# Reshaping a nanobody against a core-binding domain protein

A valine on a helix of the target sits at the heart of this binding site, with all three of the starting nanobody's binding loops (CDR1, CDR2 and CDR3) gathered around it. The target is a core-binding (CB) domain-containing protein from Aphanomyces astaci. All structures and binding effects described here are computed, not measured.

Target sequence: MAPATILQRQDTSLEDIIDSCLADSTKERYESGLRQIIKWIHVTGGTHLLKDDGTVDLRVFQYDNFVQFIVWVYQHTPVKVGTMSGYRAALRWYYKLEDVAMPVEYEI

Starting nanobody: EVQLVESGGGLVQPGGSLRLSCTTSTSLSDLSYVGWYRQAPGKQRELVASIFGDGDTNYADSMKGRFTISRDNARNTVFLEMNNLTTEDTAVYYCNAIRPLPSGGYDEYWGQGTQVTVSS

Folding the sequences together gives this model.
């Protein structure tokens, strides 16, 4: 009785658990990318690019700031090819989360 | 202007240890970032370790567990302790620092470097 009930719930919810873990992993990667941008802002003194709660202010943060961040990453970290696309994806997610239109410069 | 003076380099046998020092001419509280970089002959400069103004540290993956970055605010000095050294660690080691400006932007400083040679 109890073993069969448990197995049925586990079988049904296992795929939900796997999908939740994959979504959480993707969200964590995006959040990590945003934390690196915020760290760079503090290192370079660009705190005007932040809201009072310490998150990126998308009405002030422009594509030129993103390019400056990417240049800094390539100069100061051992990260490899694909770094720009990963950070762009994290910002695209954040624009969507904040309901702000993403500037067209990011598409080039 | 901030001056950075590296010291502690030299010749060491494989498996040995060294401690590098980067002494700054300003208070460490003025610096948002201090990083140790290295450049071996024929290779690009690479990050070894860094310490941020808030005390957070970062290490290149190949250095984790062997190298430790730390600071002594009283002496305006950032240290790199290097353990279990191999010949692949032979390089010139450079100190880098970033000072944010009140007006926005920042100044970036590099030391002249100190040679580390790992050889039997």
């Amino acid at each position: 009785m109890a073993p069969a009930t448990i197995l049925q719930r586990q079988d049904t919810s296992l795929e939900d658990i796997i999908d939740s873990c994959l979504a959480d992993s993707t969200k964590e990667r995006y959040e990590s990318g945003l934390r690196q941008i915020i760290k760079w802002i503090h290192v370079t003194g660009g705190t005007h690019l932040l809201k009072d709660d310490g998150t990126v202010d998308l009405r002030v943060f422009q594509y030129d700031n993103f390019v400056q961040f990417i240049v800094w990453v390539y100069q100061h970290t051992p990260v490899k090819v694909g770094t720009m696309s990963g950070y762009r994806a994290a910002l695209r997610w954040y624009y969507k989360l904040e309901d702000v239109a993403m500037p067209v410069e990011y598409e080039i | 202007e901030v001056q950075l003076v590296e010291s502690g380099g030299g010749l060491v046998q494989p498996g040995g240890s060294l401690r590098l020092s980067c002494t700054t001419s300003t208070s460490l509280s003025d610096l948002s970032y201090v990083g140790w970089y290295r450049q071996a002959p024929g290779k690009q400069r690479e990050l070894v370790a860094s310490i941020f103004g808030d005390g957070d540290t970062n290490y290149a993956d190949s250095m984790k567990g062997r190298f430790t970055i730390s600071r002594d605010n009283a002496r305006n000095t950032v240290f790199l302790e290097m353990n279990n050294l191999t010949t692949e660690d032979t390089a010139v080691y450079y100190c880098n620092a970033i000072r944010p400006l009140p007006s926005g932007g920042y100044d970036e400083y590099w030391g002249q470097g100190t040679q580390v040679t790992v050889s039997s």

Residues are numbered sequentially along each chain, not by an antibody scheme. The central valine is target Val43, which meets binder Ser32, Tyr33, Phe52 and Ile98. Nearby, target Lys39 forms salt bridges with binder Asp54 and Asp56, and target Thr44 lies against binder Tyr106. A second patch, target His76 to Pro78, meets binder Tyr37, Leu47 and Glu108.

Every mutation is in the binder, and each step starts from the best design so far.

## Step 1

Mutating glycine 53 to serine and leucine 101 to glycine seems to enhance predicted affinity. Position 53, in CDR2, has no lasting target contact before or after. In CDR3, Leu101 has none either, but Gly101 makes a backbone-to-backbone hydrogen bond with target Thr44. Binder Gly104 gains a similar bond to target Gly45, and binder Pro100 settles against target Thr44, while binder Tyr33 leaves target Val43.

Glycine allows unusual backbone angles and may let the loop fit the end of the helix, though the serine could also contribute. Both mutations are carried forward.

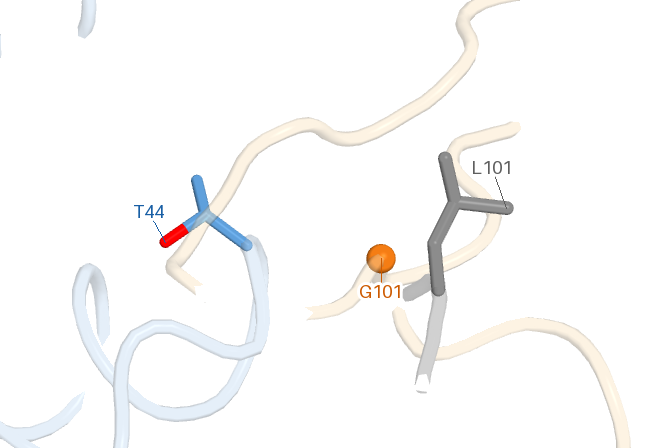
Leucine 101 to glycine beside target Thr44, with the old side chain in gray, the new residue in orange and the target in blue. Only one of the repeated predictions is pictured each time, with dashes for its possible hydrogen bonds; the text follows the consensus of the predictions, so the two can differ.

## Step 2

Between the best design so far and a variant with proline 100 to asparagine, glycine 101 to tyrosine and tyrosine 106 to threonine, the better predicted binder is the former, by far. Asn100 gains a hydrogen bond to the backbone of target Val43, but the backbone bonds to target Thr44 and Gly45 disappear. The new bond probably cannot repay that loss.

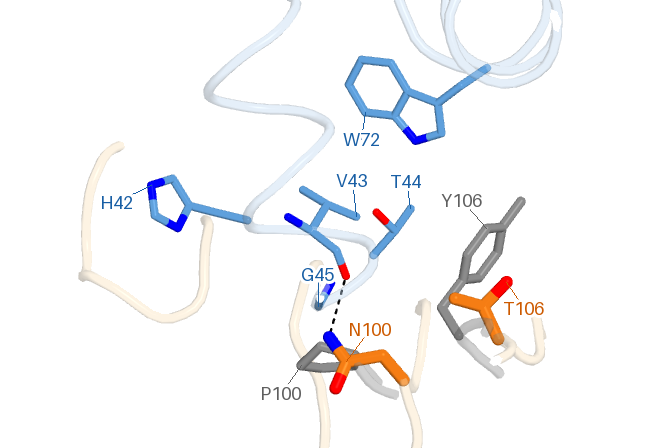
Proline 100 to asparagine and tyrosine 106 to threonine, near target Val43, Thr44 and Gly45.

## Step 3

If you mutate aspartate 56 to leucine and serine 103 to alanine, predicted binding goes down sharply. No reliable bound arrangement emerges, so only the old contacts offer clues. Ser103 merely grazes the target, whereas Asp56 pairs with target Lys39. Losing that salt bridge to an uncharged leucine is the likelier cause.

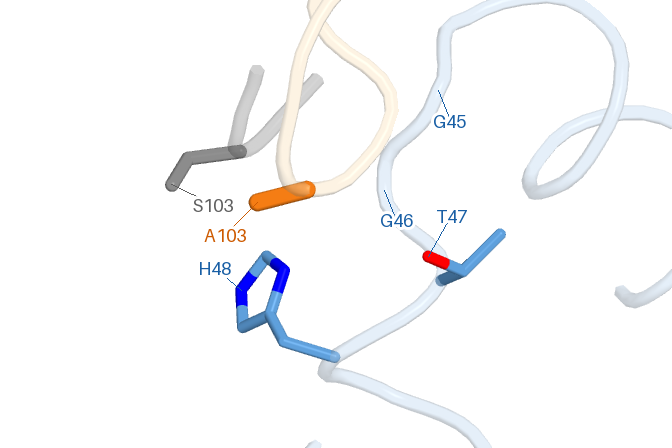
Serine 103 to alanine, overlaid on the earlier pose near target Gly45, Gly46 and His48.

## Step 4

Given aspartate 56 to asparagine and glycine 101 to methionine, the binder is expected to bind far worse. Its placement becomes uncertain. Asparagine keeps aspartate's shape but lacks the charge that attracts target Lys39, and methionine may restrict the backbone that bonds to target Thr44.

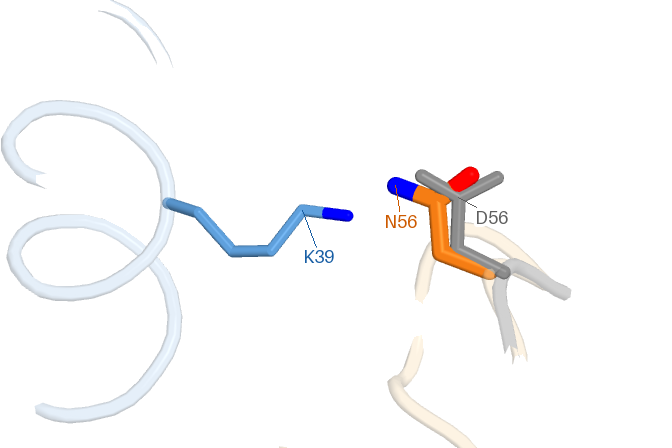
Aspartate 56 to asparagine, overlaid on the earlier pose beside target Lys39.

## Step 5

When aspartate 56 to serine and glycine 104 to tyrosine are modeled, the complex is strongly destabilized. No dependable structure results. Serine cannot form the salt bridge to target Lys39, and a bulky ring may be hard to fit where Gly104 bonds to target Gly45.

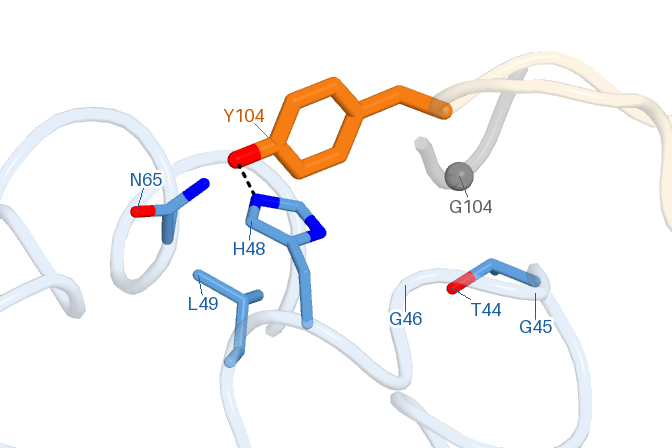
Glycine 104 to tyrosine, near target Gly45, Gly46 and His48.

## Step 6

Mutating phenylalanine 52 to glutamine, asparagine 96 to arginine and glycine 105 to valine seems to diminish predicted affinity greatly. The variant finds no convincing position. Phe52 had covered target Lys39, Val43 and Trp72, while Asn96 and Gly105 only brushed target His76 and Thr44, respectively. Losing the ring is a plausible cause, though either enlarged CDR3 residue could also interfere.

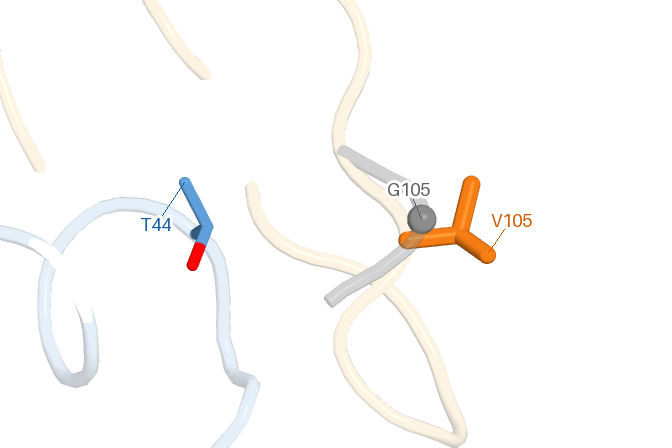
Glycine 105 to valine, overlaid on the earlier pose beside target Thr44.

## Step 7

Compare proline 100 to asparagine plus tyrosine 106 to histidine with the best design so far, and the variant is much the weaker predicted binder. Both original residues rest on target Thr44, and their replacements cannot be placed reliably. Proline's rigidity and tyrosine's broad ring may help hold CDR3 against the helix.

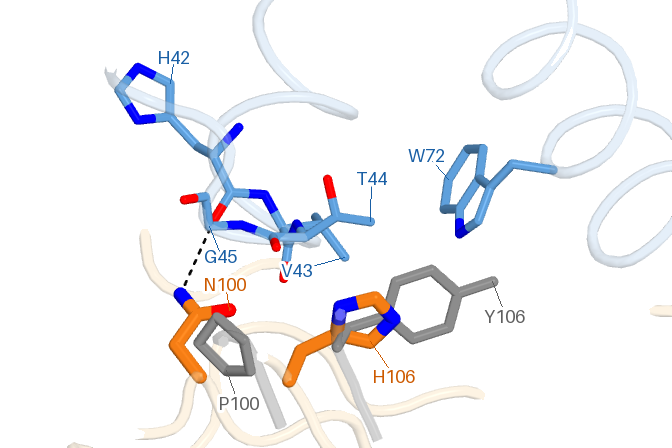
Proline 100 to asparagine and tyrosine 106 to histidine, near target Thr44 and Trp72.

## Step 8

If you change isoleucine 98 to threonine and glycine 101 to alanine, computed binding falls steeply. The smaller, more polar Thr98 hardly reaches target Val43, and Ala101 lacks the backbone bond to target Thr44. Binder Tyr37 gains a hydrogen bond to the backbone of target Gln75, apparently too little to compensate. Even modest substitutions can be costly at the center of a site.

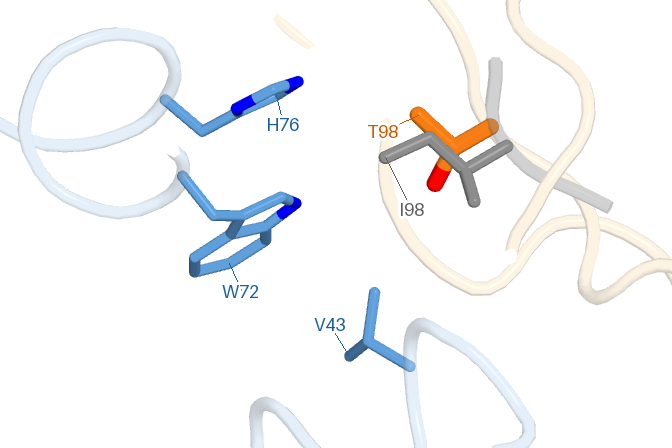
Isoleucine 98 to threonine, among target Val43, Trp72 and His76.

## Step 9

With phenylalanine 52 to leucine, serine 103 to glycine and tyrosine 106 to leucine, the nanobody is predicted to bind much worse. It docks differently: Leu52 keeps only target Val43, Gly103 has no stable contact, and Leu106 leaves target Thr44 for a patch including Lys39, Trp40 and Trp72. The lost aromatic rings may have helped set the orientation.

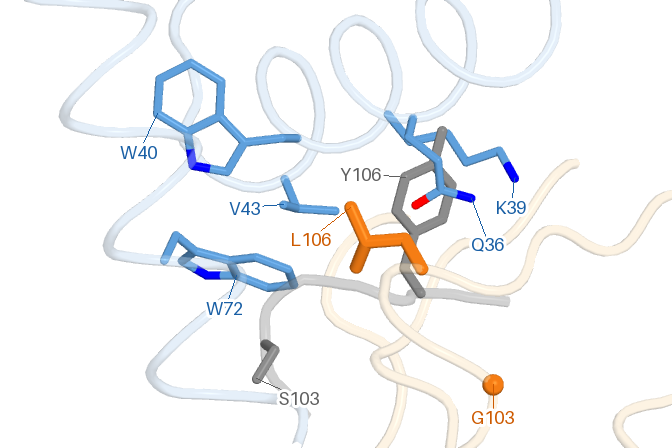
Tyrosine 106 to leucine and serine 103 to glycine, with the old binder overlaid on the new pose near target Lys39, Trp40 and Trp72.

## Step 10

Modeling aspartate 56 to tryptophan and proline 100 to tyrosine greatly destabilizes the complex. No clear binding mode remains. The charge facing target Lys39 is gone, and tyrosine may be too large for proline's place against target Thr44.

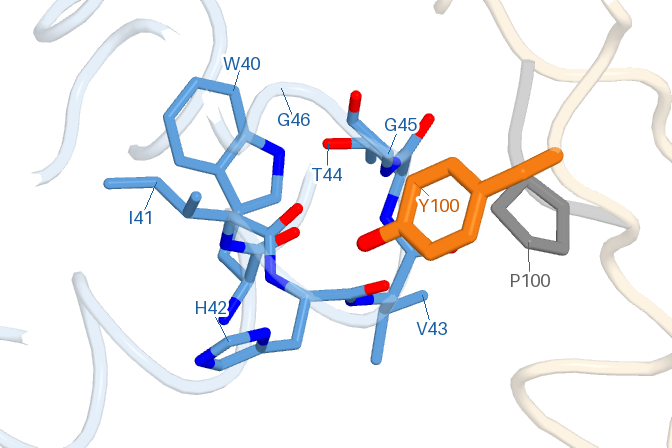
Proline 100 to tyrosine, overlaid on the earlier pose near target Val43, Thr44 and Gly45.

## Step 11

Mutating serine 32 to alanine and serine 103 to valine appears to diminish computed affinity. In CDR1, Ala32 still touches target Val43 but has no hydroxyl to bond with its backbone. Val103 remains at the fringe. Binder Gly101 also loses its bond to target Thr44, although binder Tyr37 gains one to target Gln75. The lost hydrogen bonds plausibly explain the decline.

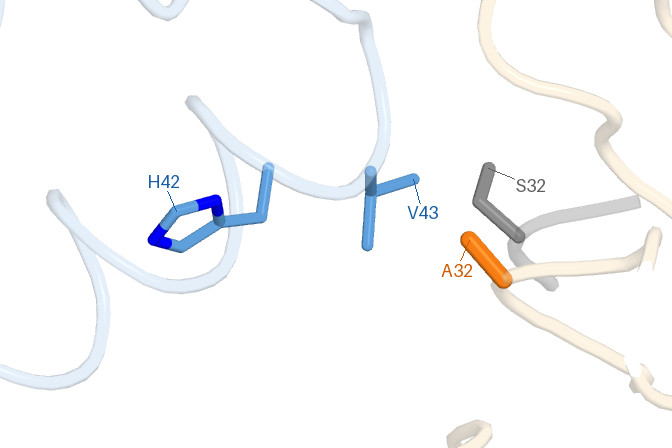
Serine 32 to alanine, beside target His42 and Val43.

## Step 12

Of the best design so far and a variant with aspartate 54 to asparagine and glutamate 108 to glutamine, the former is predicted to bind far better. The variant has no trustworthy placement. In the best design so far, Asp54 only skims target Lys39, while Glu108 hydrogen-bonds to target His76. Both mutations preserve shape and remove negative charge, suggesting that at least one charge matters.

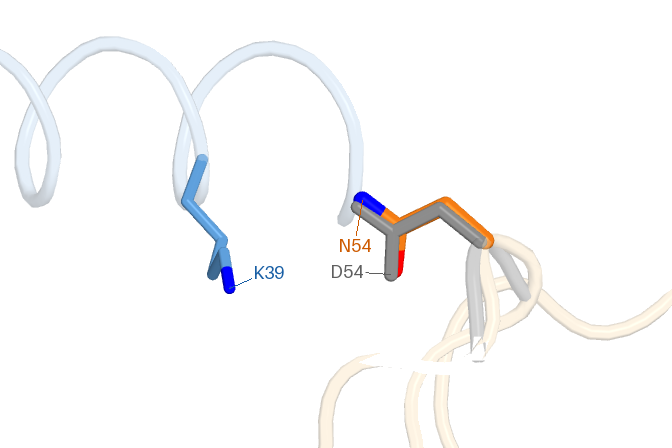
Aspartate 54 to asparagine, overlaid on the earlier pose beside target Lys39.

## Step 13

If you mutate asparagine 58 to aspartate and serine 103 to arginine, predicted binding goes up. Glancing contacts become closer ones: Asp58 in CDR2 rests against target Pro78, and the long Arg103 lies against target His48. Binder Tyr37 also bonds to the backbone of target Gln75. Neither new charge forms a salt bridge, so better packing at the edges may be responsible. Both mutations are carried forward.

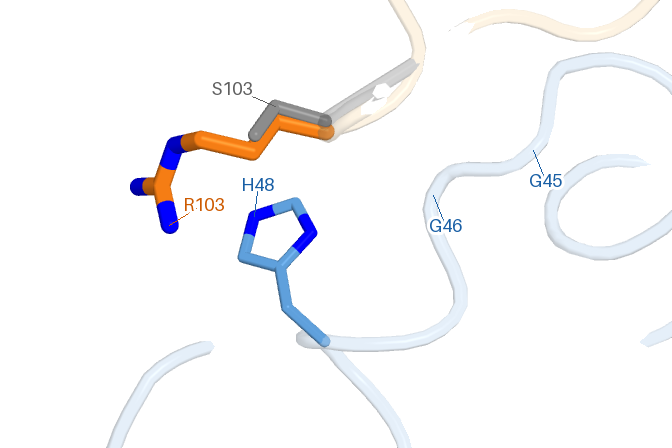
Serine 103 to arginine, near target Gly45, Gly46 and His48.

## Step 14

If the binder receives aspartate 56 to serine and glycine 104 to leucine, it is expected to bind far more weakly. As in step 5, no credible complex emerges when the partner of target Lys39 is removed and bulk is added beside target Gly45. Either change could be responsible.

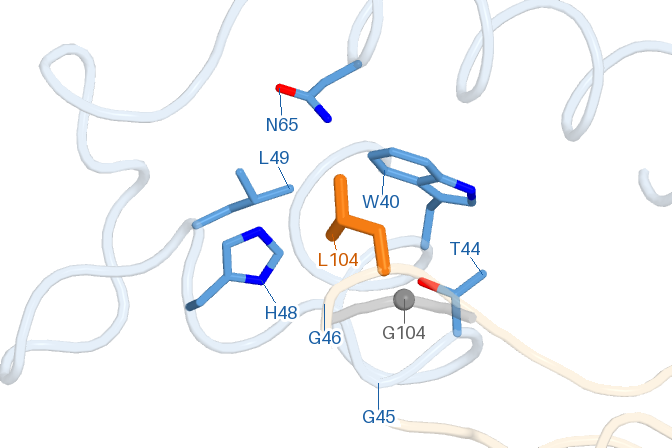
Glycine 104 to leucine, overlaid on the earlier pose near target Gly45, Gly46 and His48.

## Step 15

When glycine 104 to aspartate and tyrosine 106 to glutamate are modeled, the complex is severely destabilized. The binder shifts, with Asp104 pairing with target Arg88 and Glu106 with target Arg29. These salt bridges replace the contacts with target Gly45 and Thr44, and seem a poor exchange for the original fit.

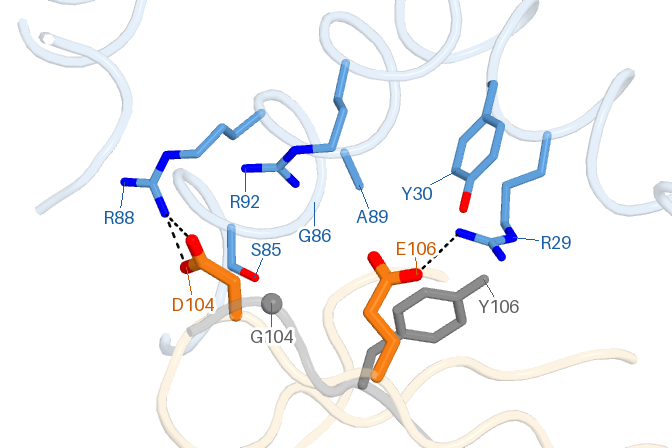
Glycine 104 to aspartate and tyrosine 106 to glutamate, with the old binder overlaid on the new pose near target Arg29 and Arg88.

## Step 16

Together, phenylalanine 52 to leucine, proline 100 to alanine and glycine 104 to arginine seem to cut predicted affinity sharply. Leu52 loses target Trp72, while Ala100 still meets target Thr44. Arg104 keeps the backbone bond to target Gly45 and adds packing, plus hydrogen bonds to target His48 and Gln68. The contacts alone do not explain so large a drop.

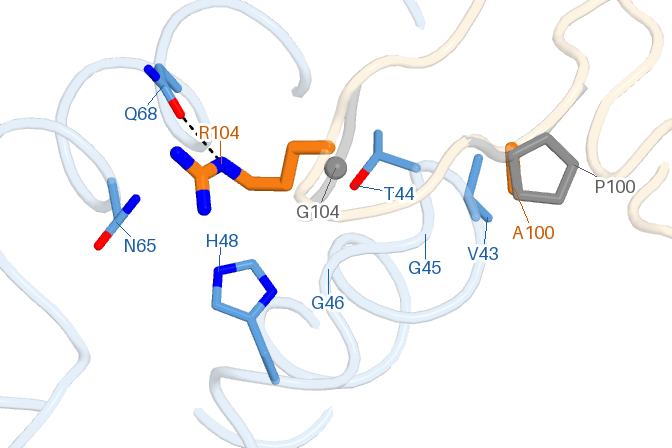
Glycine 104 to arginine and proline 100 to alanine, near target Thr44, Gly45, His48 and Gln68.

## Step 17

Set aspartate 56 to serine, proline 100 to tryptophan and glycine 101 to proline against the best design so far, and the variant is by far the poorer predicted binder. Its bound position is unresolved. The salt bridge to target Lys39 cannot form, and proline, rigid and lacking a backbone NH, probably suits the bond to target Thr44 poorly. Tryptophan may add crowding.

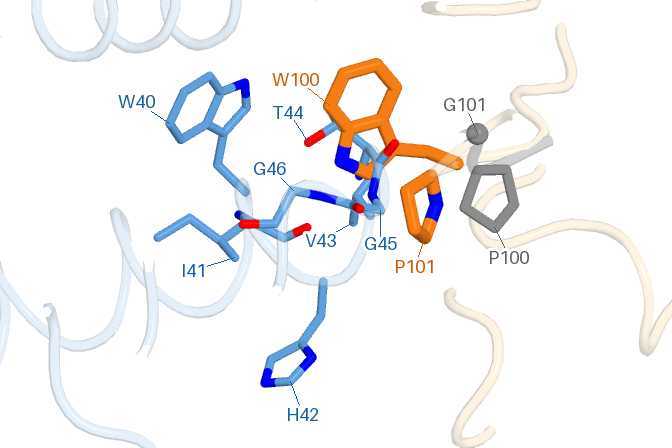
Proline 100 to tryptophan and glycine 101 to proline, overlaid on the earlier pose near target Val43, Thr44 and Gly45.

## Step 18

If you change serine 32 to methionine and tyrosine 33 to histidine, modeled binding drops greatly. The variant cannot be positioned with confidence. Ser32 had bonded to the backbone of target Val43, and Tyr33 to that of target His76, so CDR1 linked both patches. Methionine lacks the hydroxyl, and histidine may not reach far enough.

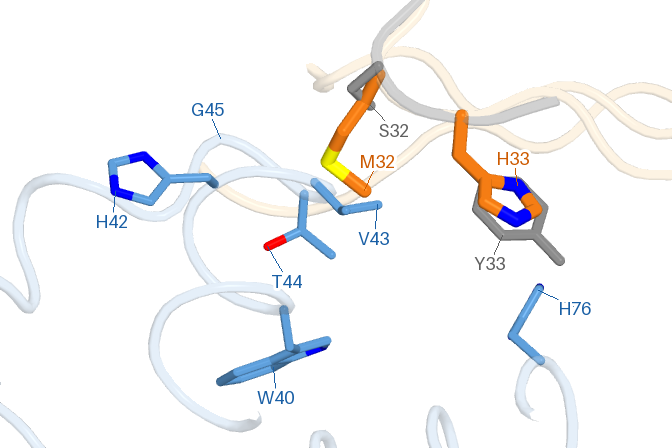
Serine 32 to methionine and tyrosine 33 to histidine, overlaid on the earlier pose near target Val43 and His76.

## Step 19

Given phenylalanine 52 to tyrosine, proline 102 to glutamate and arginine 103 to glycine, the nanobody is expected to bind better. Tyr52 keeps an aromatic ring on target Lys39 and Val43, though it no longer meets target Trp72. Glu102, like the proline, only grazes target Gly45, and Gly103 gives up the close contact with target His48. These contacts do not account for the gain. All three mutations are kept.

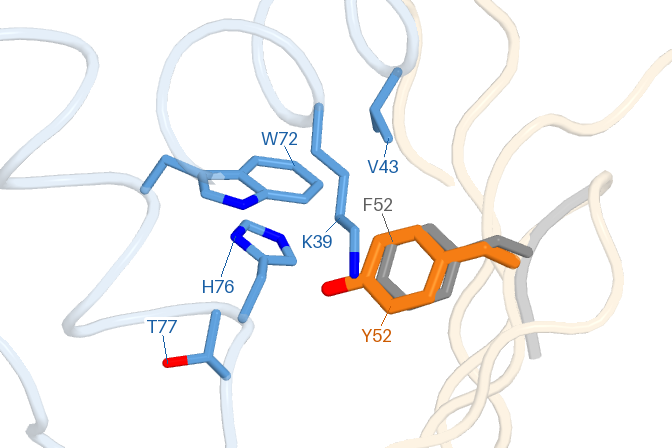
Phenylalanine 52 to tyrosine, among target Lys39, Val43, Trp72 and His76.

## The resulting design

The design from step 19 is the best overall and is predicted to bind far better than the start, with moderate confidence in its modeled interface. Its new residues are Tyr52, Ser53, Asp58, Gly101, Glu102 and Gly103.

Final nanobody: EVQLVESGGGLVQPGGSLRLSCTTSTSLSDLSYVGWYRQAPGKQRELVASIYSDGDTDYADSMKGRFTISRDNARNTVFLEMNNLTTEDTAVYYCNAIRPGEGGGYDEYWGQGTQVTVSS

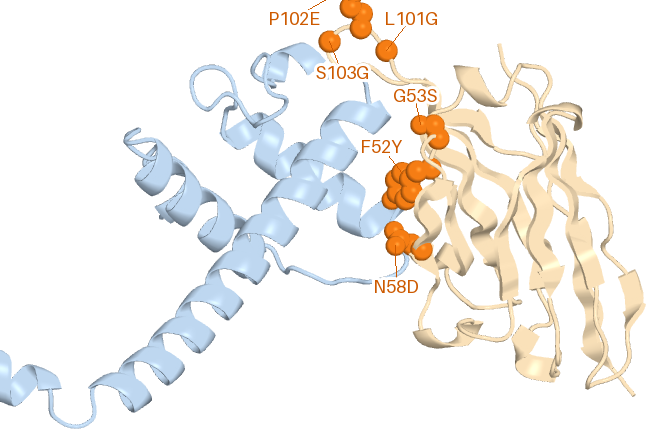
The final complex, with the target in pale blue, the binder in pale orange and side chains that differ from the start as orange spheres.

## What this target wants from a binder

Every step combines mutations, so preferences at single positions are inferences.

Around target Val43, the predictions favor an aromatic ring at binder position 52, a hydrophobic isoleucine at 98 and a small hydroxyl-bearing serine at 32. Opposite target Lys39 they favor a negative charge at binder position 56: every variant lacking it fares far worse.

Along target Thr44 and Gly45, they favor a CDR3 that bonds through its backbone, with glycines at 101 and 104, supported by proline at 100 and tyrosine at 106. At the second patch, binder Tyr33, Tyr37 and Glu108 supply hydrogen bonds to target Gln75 and His76, while binder Leu47 and Asp58 cover target Pro78. Binder position 103 looks more forgiving, since serine, arginine and glycine all appear in improved designs.

The predictions argue against removing the binder's acidic contacts, replacing its rings at 52 and 106 with smaller side chains, exchanging Pro100, or adding side chains at 101 and 104. They favor preserving this core and varying its edges.